# An antibody Fv against a rat ribonuclease

This site on pancreatic delta-type ribonuclease from *Rattus tiomanicus* posed a largely polar problem. Its helices carried lysine, arginine and glutamine, and its loops were rich in proline and glycine. Burying such a surface costs hydrogen bonds to water, which a binder has to replace.

Target sequence: RKPSVQDFKRQHMDPGSPPNSRPTICNQMMKRRGITKDSCKPVNTFLHESGQRVQAICSQRQMTCKTSSRKNCHKSSSTLHITDCNLKGSSKYPNCDYTTTNRQKHIIIACEGNPLVPVHYDASV

Starting Fv: VH: QITLKESGPTLVKPTQTLTLTCSFSGFSLSSPDVGVGWIRQPPGKALEWLALIGWYDDNSHTTSLKTRLTISKDTSKNQVVLTMTNMDPVDTATYYCARLYEGDFSYLPVIDIWGQGTTVTVSS VL: ELVLTQPPSVSAAPGQKVTISCSGSSSFFGFLTVSWYQQLPGTAPKLLIYDNNQRPSGIPDRFSGSKSGTSATLGITGLQTGDEADYYCGTLLTYRLEVVFGGGTELTVL

Structure prediction before any mutation:
Amino acid sequence: RKPSVQDFKRQHMDPGSPPNSRPTICNQMMKRRGITKDSCKPVNTFLHESGQRVQAICSQRQMTCKTSSRKNCHKSSSTLHITDCNLKGSSKYPNCDYTTTNRQKHIIIACEGNPLVPVHYDASV
Amino acid sequence: QITLKESGPTLVKPTQTLTLTCSFSGFSLSSPDVGVGWIRQPPGKALEWLALIGWYDDNSHTTSLKTRLTISKDTSKNQVVLTMTNMDPVDTATYYCARLYEGDFSYLPVIDIWGQGTTVTVSS
Amino acid sequence: ELVLTQPPSVSAAPGQKVTISCSGSSSFFGFLTVSWYQQLPGTAPKLLIYDNNQRPSGIPDRFSGSKSGTSATLGITGLQTGDEADYYCGTLLTYRLEVVFGGGTELTVL
């Protein structure tokens, strides 16, 4: 299955939540977005920035992705408000329990298409 | 072409239950990036959000009316049904159903297409 | 908890420019995006602006939006008598899956 902008939006875009979300926001969002429907994804990041700001990352200089040998990644020029969701070690499907960590970091995303659109979240730095 | 149309009674008595149906075409609630919401507008007053269903297979109701509202869908019929119990004259309003859609570069759903609305009067 | 406040009415002459403000009652609004809706007399609302400043297809560029801090602004240039309408700002609270609307602004073109 090809990565898509729809999958990126579903898994990573949350411009309608405050950056200082409550500690339980990861459990809520991972479930609401269907990310934990079939398994507990170990790590997921939500971006608390407008779609325009995230889309603009695809216009930055191309680079090699951190988590693969693909060269379709782009790094944000400024830090973004993000929430890192990490699965707690004792957690087992269907009871996916996450830690919530709010950060301001540069992100690296993969972009594809014409026009280029975000299709994969690669890393934060 | 995307359309939505509200149907149901135009007159109900106080304490009765209102049931409104939104029939739509041009999209399906099997798509996770769309939803259907309900909004009402009392005569001469502002828009008031009521409920949402379908967006990532979720639903919600406005907090002030949560105990009175039920929302459900029939994806095969392209219909959404809103039920409001214990109607009162203050609930007299035009009721709209509308599509919420996440566009390619919009990373939040927005209300992009509205139905024409149906006016419901609550009177004895 | 979040309330969006708009002026009840604004007016300007044909051909002129008008702005309509939308102020959030909480600093949290600074992190949200705003949509604007136009409601012509006797009709359903129509989406005018989304994502703070994006126009859907078919909306002329004389309609514009911006947002800074806890205040959002709809701008309309080259006013036409057909622009007389009520204008609403709105925002989606994803943690509650609710849309919050402003109280609406009646635009009169004199």

Every structure here was computed, and every gain, loss or tie was an estimate rather than a measurement. HC and LC mark the binder's heavy and light chains, each numbered sequentially. The reference was the best design so far, initially the starting Fv, which had no reliable placement on the target.

## 1. HC Y56K and LC F31R

Combining HC Y56K in CDR-H2 with LC F31R in CDR-L1 left the ranking about level. Two aromatic rings became positive side chains, but neither design was placed well enough to assign contacts. The pair was not kept.

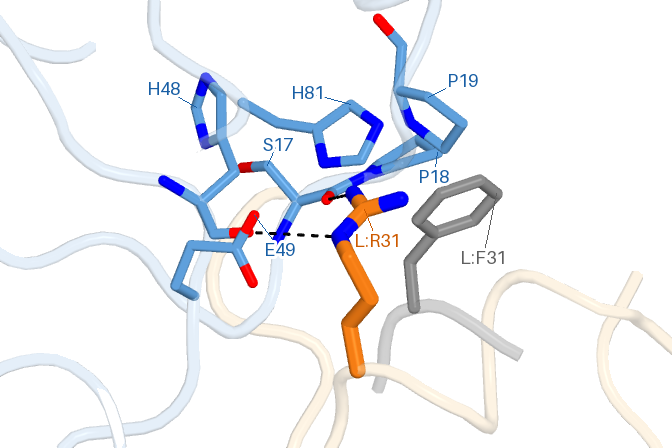
LC F31R, with the old side chain gray, the new one orange, and target residues including S17, P18 and E49 blue. Each close-up shows one of several predicted models, with close polar atoms joined by dashes; the text counts only contacts that most of the models share.

## 2. LC F28Y

LC F28Y made no appreciable difference to predicted binding and was dropped. With a hydroxyl added to this CDR-L1 ring, the pose remained uncertain.

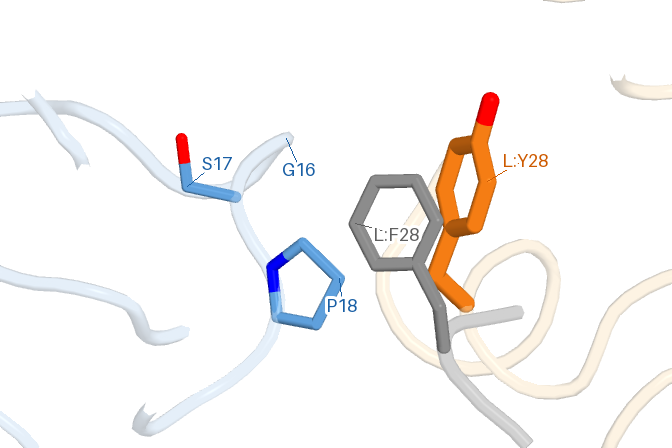
LC F28Y beside target G16, S17 and P18.

## 3. LC L93N

The LC L93N variant roughly tied with the reference and was set aside. Exchanging a hydrophobic CDR-L3 side chain for an amide did not settle the binding geometry.

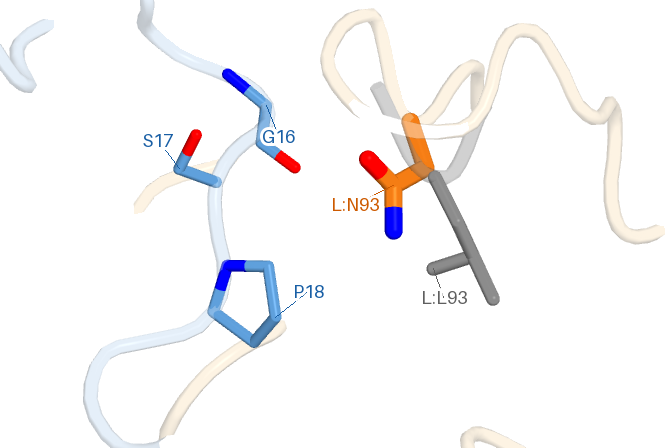
LC L93N with target G16, S17 and P18.

## 4. LC N53L

With LC N53L, the ranking again held steady. This opposite exchange, amide to hydrocarbon in CDR-L2, yielded no trustworthy contacts, and the reference stood.

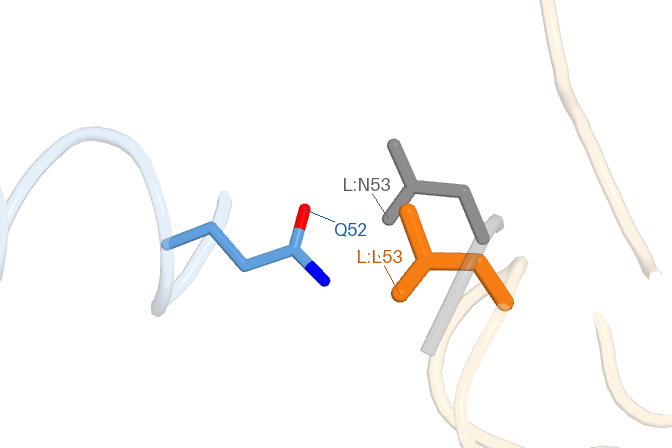
LC N53L and target Q52.

## 5. HC Y56K

Alone, HC Y56K ranked slightly lower and was not kept. Without a dependable pose, the cost could not be traced to either the lost ring or the added charge.

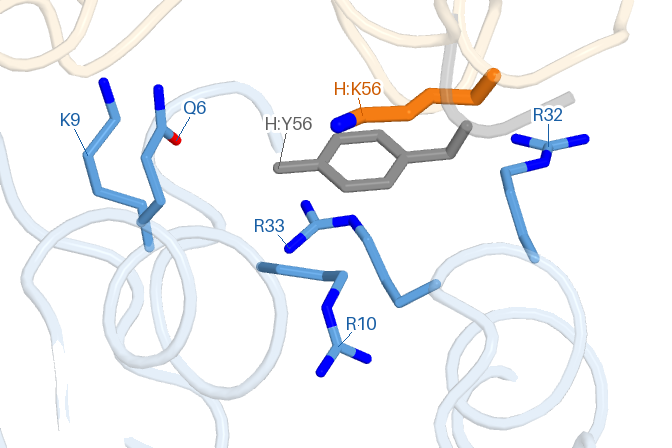
HC Y56K with target Q6, K9, R10, R32 and R33.

## 6. HC F105H and LC F28S

Together, HC F105H and LC F28S were predicted to boost binding slightly, and this variant became the reference. Contacts could now be read: HC H105 in CDR-H3 grazed target K9, while LC S28 rested against target P18. Smaller, more polar side chains may have suited this surface better than phenylalanines, but neither change could be credited separately.

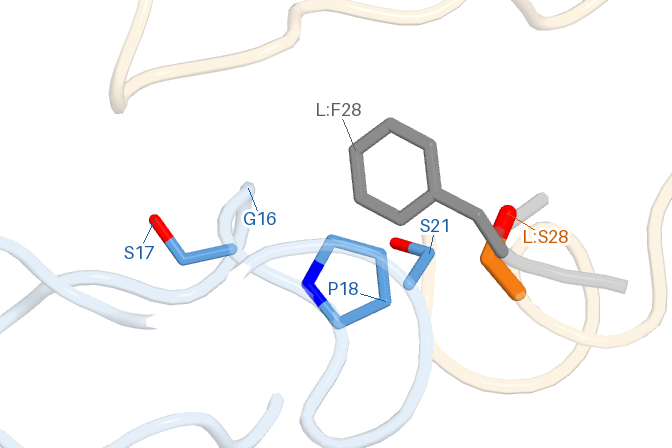
LC F28S near target G16, S17, P18 and S21.

## 7. HC Y107I

HC Y107I was predicted to diminish binding, so the tyrosine stayed. This CDR-H3 residue had lain against target K9, M13, G51, Q55 and P118; with isoleucine, the placement became uncertain. A short, branched side chain probably could not span that mixed polar and nonpolar patch as the ring had.

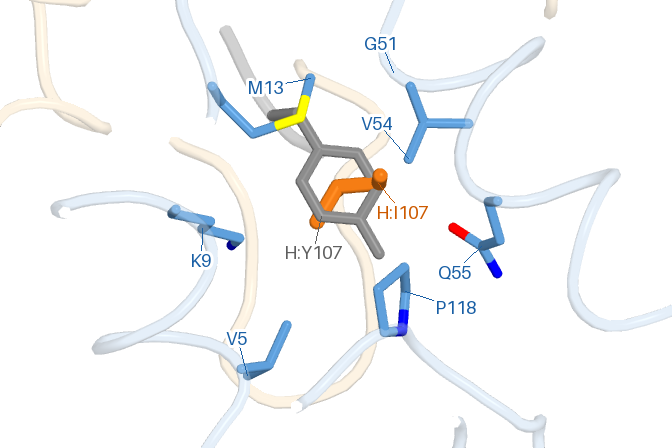
HC Y107I among target residues including K9, M13, G51, Q55 and P118.

## 8. HC Y107S and LC Y95Q

The variant carrying HC Y107S and LC Y95Q ranked lower and was discarded. Besides the HC ring, it removed a CDR-L3 tyrosine that had touched target S17, P18 and R22 and hydrogen-bonded through its own backbone to target R32. No reliable pose remained. Lost aromatic packing was a plausible cause, though each change's share was unknown.

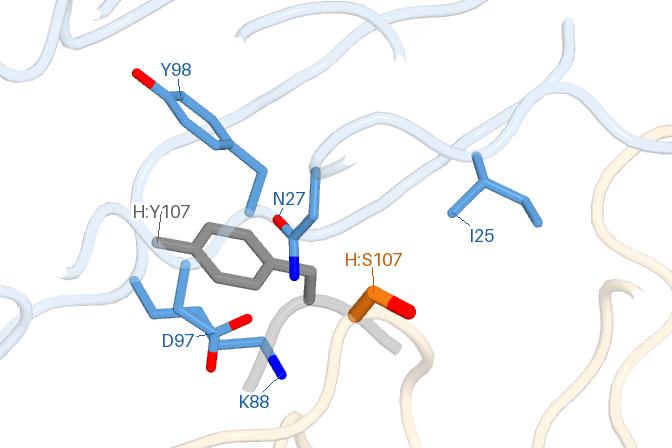
HC Y107S, with the old binder superimposed on the new pose, and target I25, N27, K88, D97 and Y98.

## 9. LC S28F

The reversion LC S28F ranked about the same, and serine was retained. LC S28 had contacted target P18, whereas the phenylalanine variant could not be placed with confidence. Serine may have helped define the pose, but the ranking showed no clear preference.

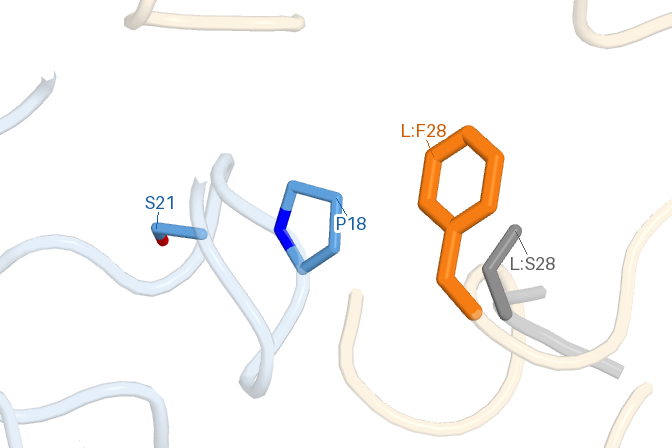
LC S28F beside target P18 and S21.

## 10. LC Y95F

With LC Y95F the modelled interface deteriorated, and the reference stood. The pose became unreliable, leaving the earlier contacts with target S17, P18, R22 and R32 unconfirmed. Only a hydroxyl had been removed, which suggested that it mattered. The contacts did not explain why, since the hydrogen bond had come from the binder's backbone.

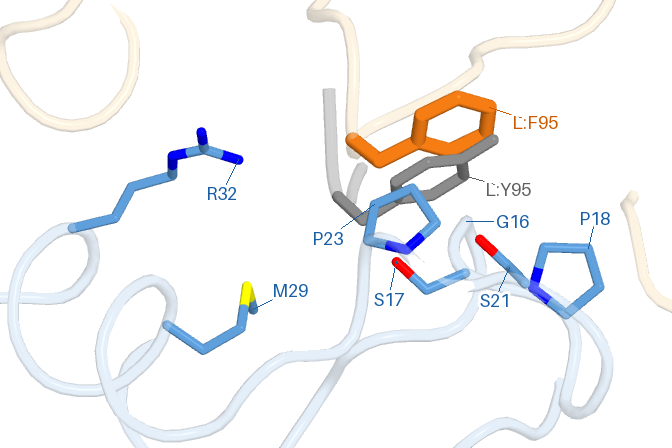
LC Y95F with target residues including S17, P18, M29 and R32.

## 11. LC F31R

LC F31R was predicted to boost binding greatly and was carried forward. The phenylalanine had leaned on target P18, P19 and H81. Arginine instead lay against target P15 and hydrogen-bonded to the backbone of P15 and S17. Its guanidinium group, rich in hydrogen-bond donors, likely suited the loop's carbonyls.

Contacts shifted elsewhere too. HC D57 gained a salt bridge to target K37, HC D33 met target Q6, and the HC E102 backbone hydrogen-bonded to that same glutamine. HC Y107 left target K9 and M13, and HC L108 left target P15.

The same arginine had brought no gain in variant 1. Its benefit therefore seemed to depend on the changes from variant 6, on keeping HC Y56, or on both.

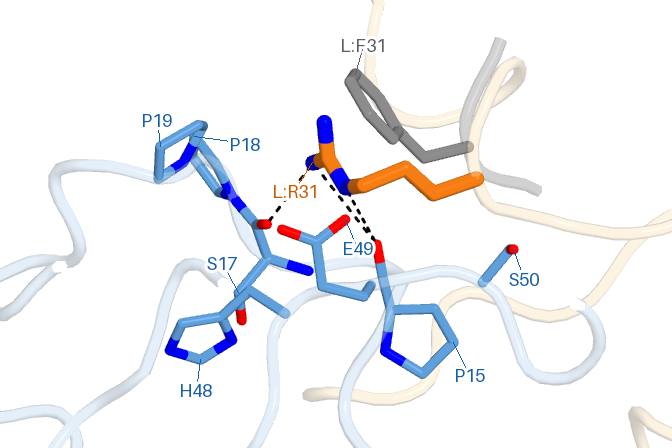
LC F31R, with the old binder superimposed on the new pose, and target residues including P15, S17, P18 and E49.

## 12. HC S31T

Predicted binding was essentially unchanged by HC S31T, which was not adopted. Neither residue at this CDR-H1 position touched the target consistently, so the extra methyl group probably had nothing to engage.

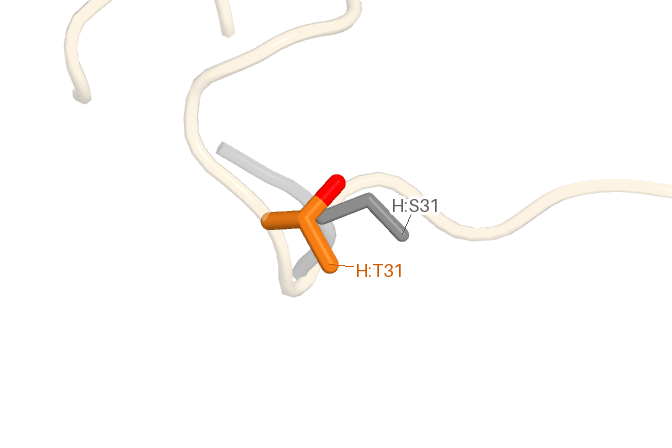
HC S31T, with no target residue near enough to draw.

## 13. HC E102Y

After HC E102Y, the modelled interface deteriorated sharply, and glutamate was kept. Tyrosine still touched target K9 but lost both the salt bridge to it and the backbone hydrogen bond to target Q6. HC D33 and HC G103 also lost their contacts with that glutamine.

HC Y56 moved from target R33 to G34 and K37, and HC Y107 gained a hydrogen bond to target Q55, but these did not compensate. The lysine apparently needed a countercharge more than a ring to rest on.

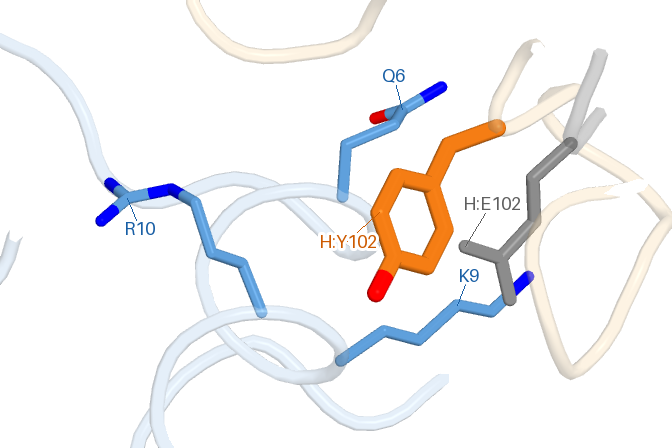
HC E102Y with target Q6, K9 and R10.

## 14. LC Y95F

Repeated on the current reference, LC Y95F ranked far lower and was rejected. The tyrosine had sat against target G16 and S17, its backbone hydrogen-bonded to target D14 and R32. Phenylalanine again left the placement uncertain. The hydroxyl thus appeared important in both backgrounds, although no specific partner for it was identified.

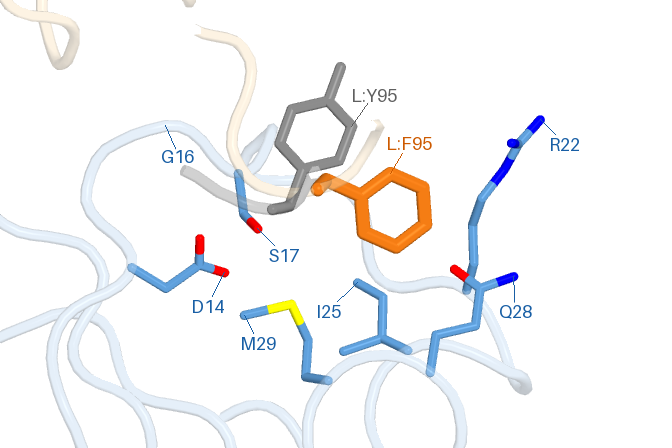
LC Y95F with target residues including D14, G16, S17 and R22.

## 15. LC R96S

LC R96S improved the modelled interface and became the reference. Both residues only brushed target R32, so direct contacts did not account for the gain. Removing a positive charge near that arginine may have eased repulsion, or the smaller side chain may have let CDR-L3 settle.

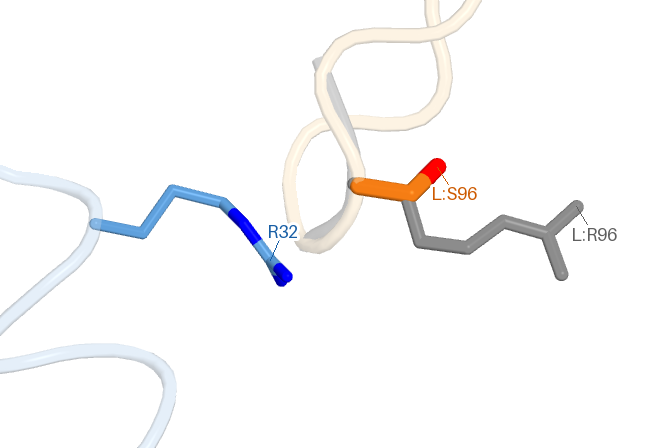
LC R96S beside target R32.

## The resulting design

Variant 15 was the best overall and ranked far higher than the start, with a confidently predicted interface. It carried HC F105H and LC F28S, F31R and R96S.

Final Fv: VH: QITLKESGPTLVKPTQTLTLTCSFSGFSLSSPDVGVGWIRQPPGKALEWLALIGWYDDNSHTTSLKTRLTISKDTSKNQVVLTMTNMDPVDTATYYCARLYEGDHSYLPVIDIWGQGTTVTVSS VL: ELVLTQPPSVSAAPGQKVTISCSGSSSSFGRLTVSWYQQLPGTAPKLLIYDNNQRPSGIPDRFSGSKSGTSATLGITGLQTGDEADYYCGTLLTYSLEVVFGGGTELTVL

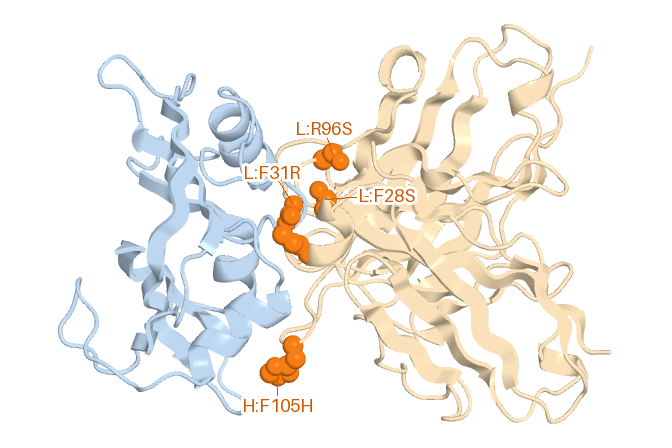
The whole final complex, with the target pale blue, the binder pale orange, and side chains differing from the start as orange spheres.

## What this target wants from a binder

Along the target loop from D14 to S17, the predictions favored hydrogen-bonding side chains. Chief among them was arginine at LC 31, which reached the loop's backbone, as did LC S28 and LC T94. Tyrosine was preferred at LC 95, lying against the same loop.

Near the target's basic residues, the predictions favored acidic or small neutral partners: glutamate at HC 102 for K9, and serine over arginine at LC 96 beside R32. HC D57 paired with target K37, though it was never varied. The backbone of HC G103, D104 and S106 also held target K9. Tyrosines covered the helices, HC Y107 on target G51, Q52 and Q55, and HC Y56 on target R10 and R33.

By these predictions, the changes to avoid were trading the HC 102 charge for a ring, replacing the HC 107 ring with a smaller side chain, and removing even the hydroxyl from LC Y95.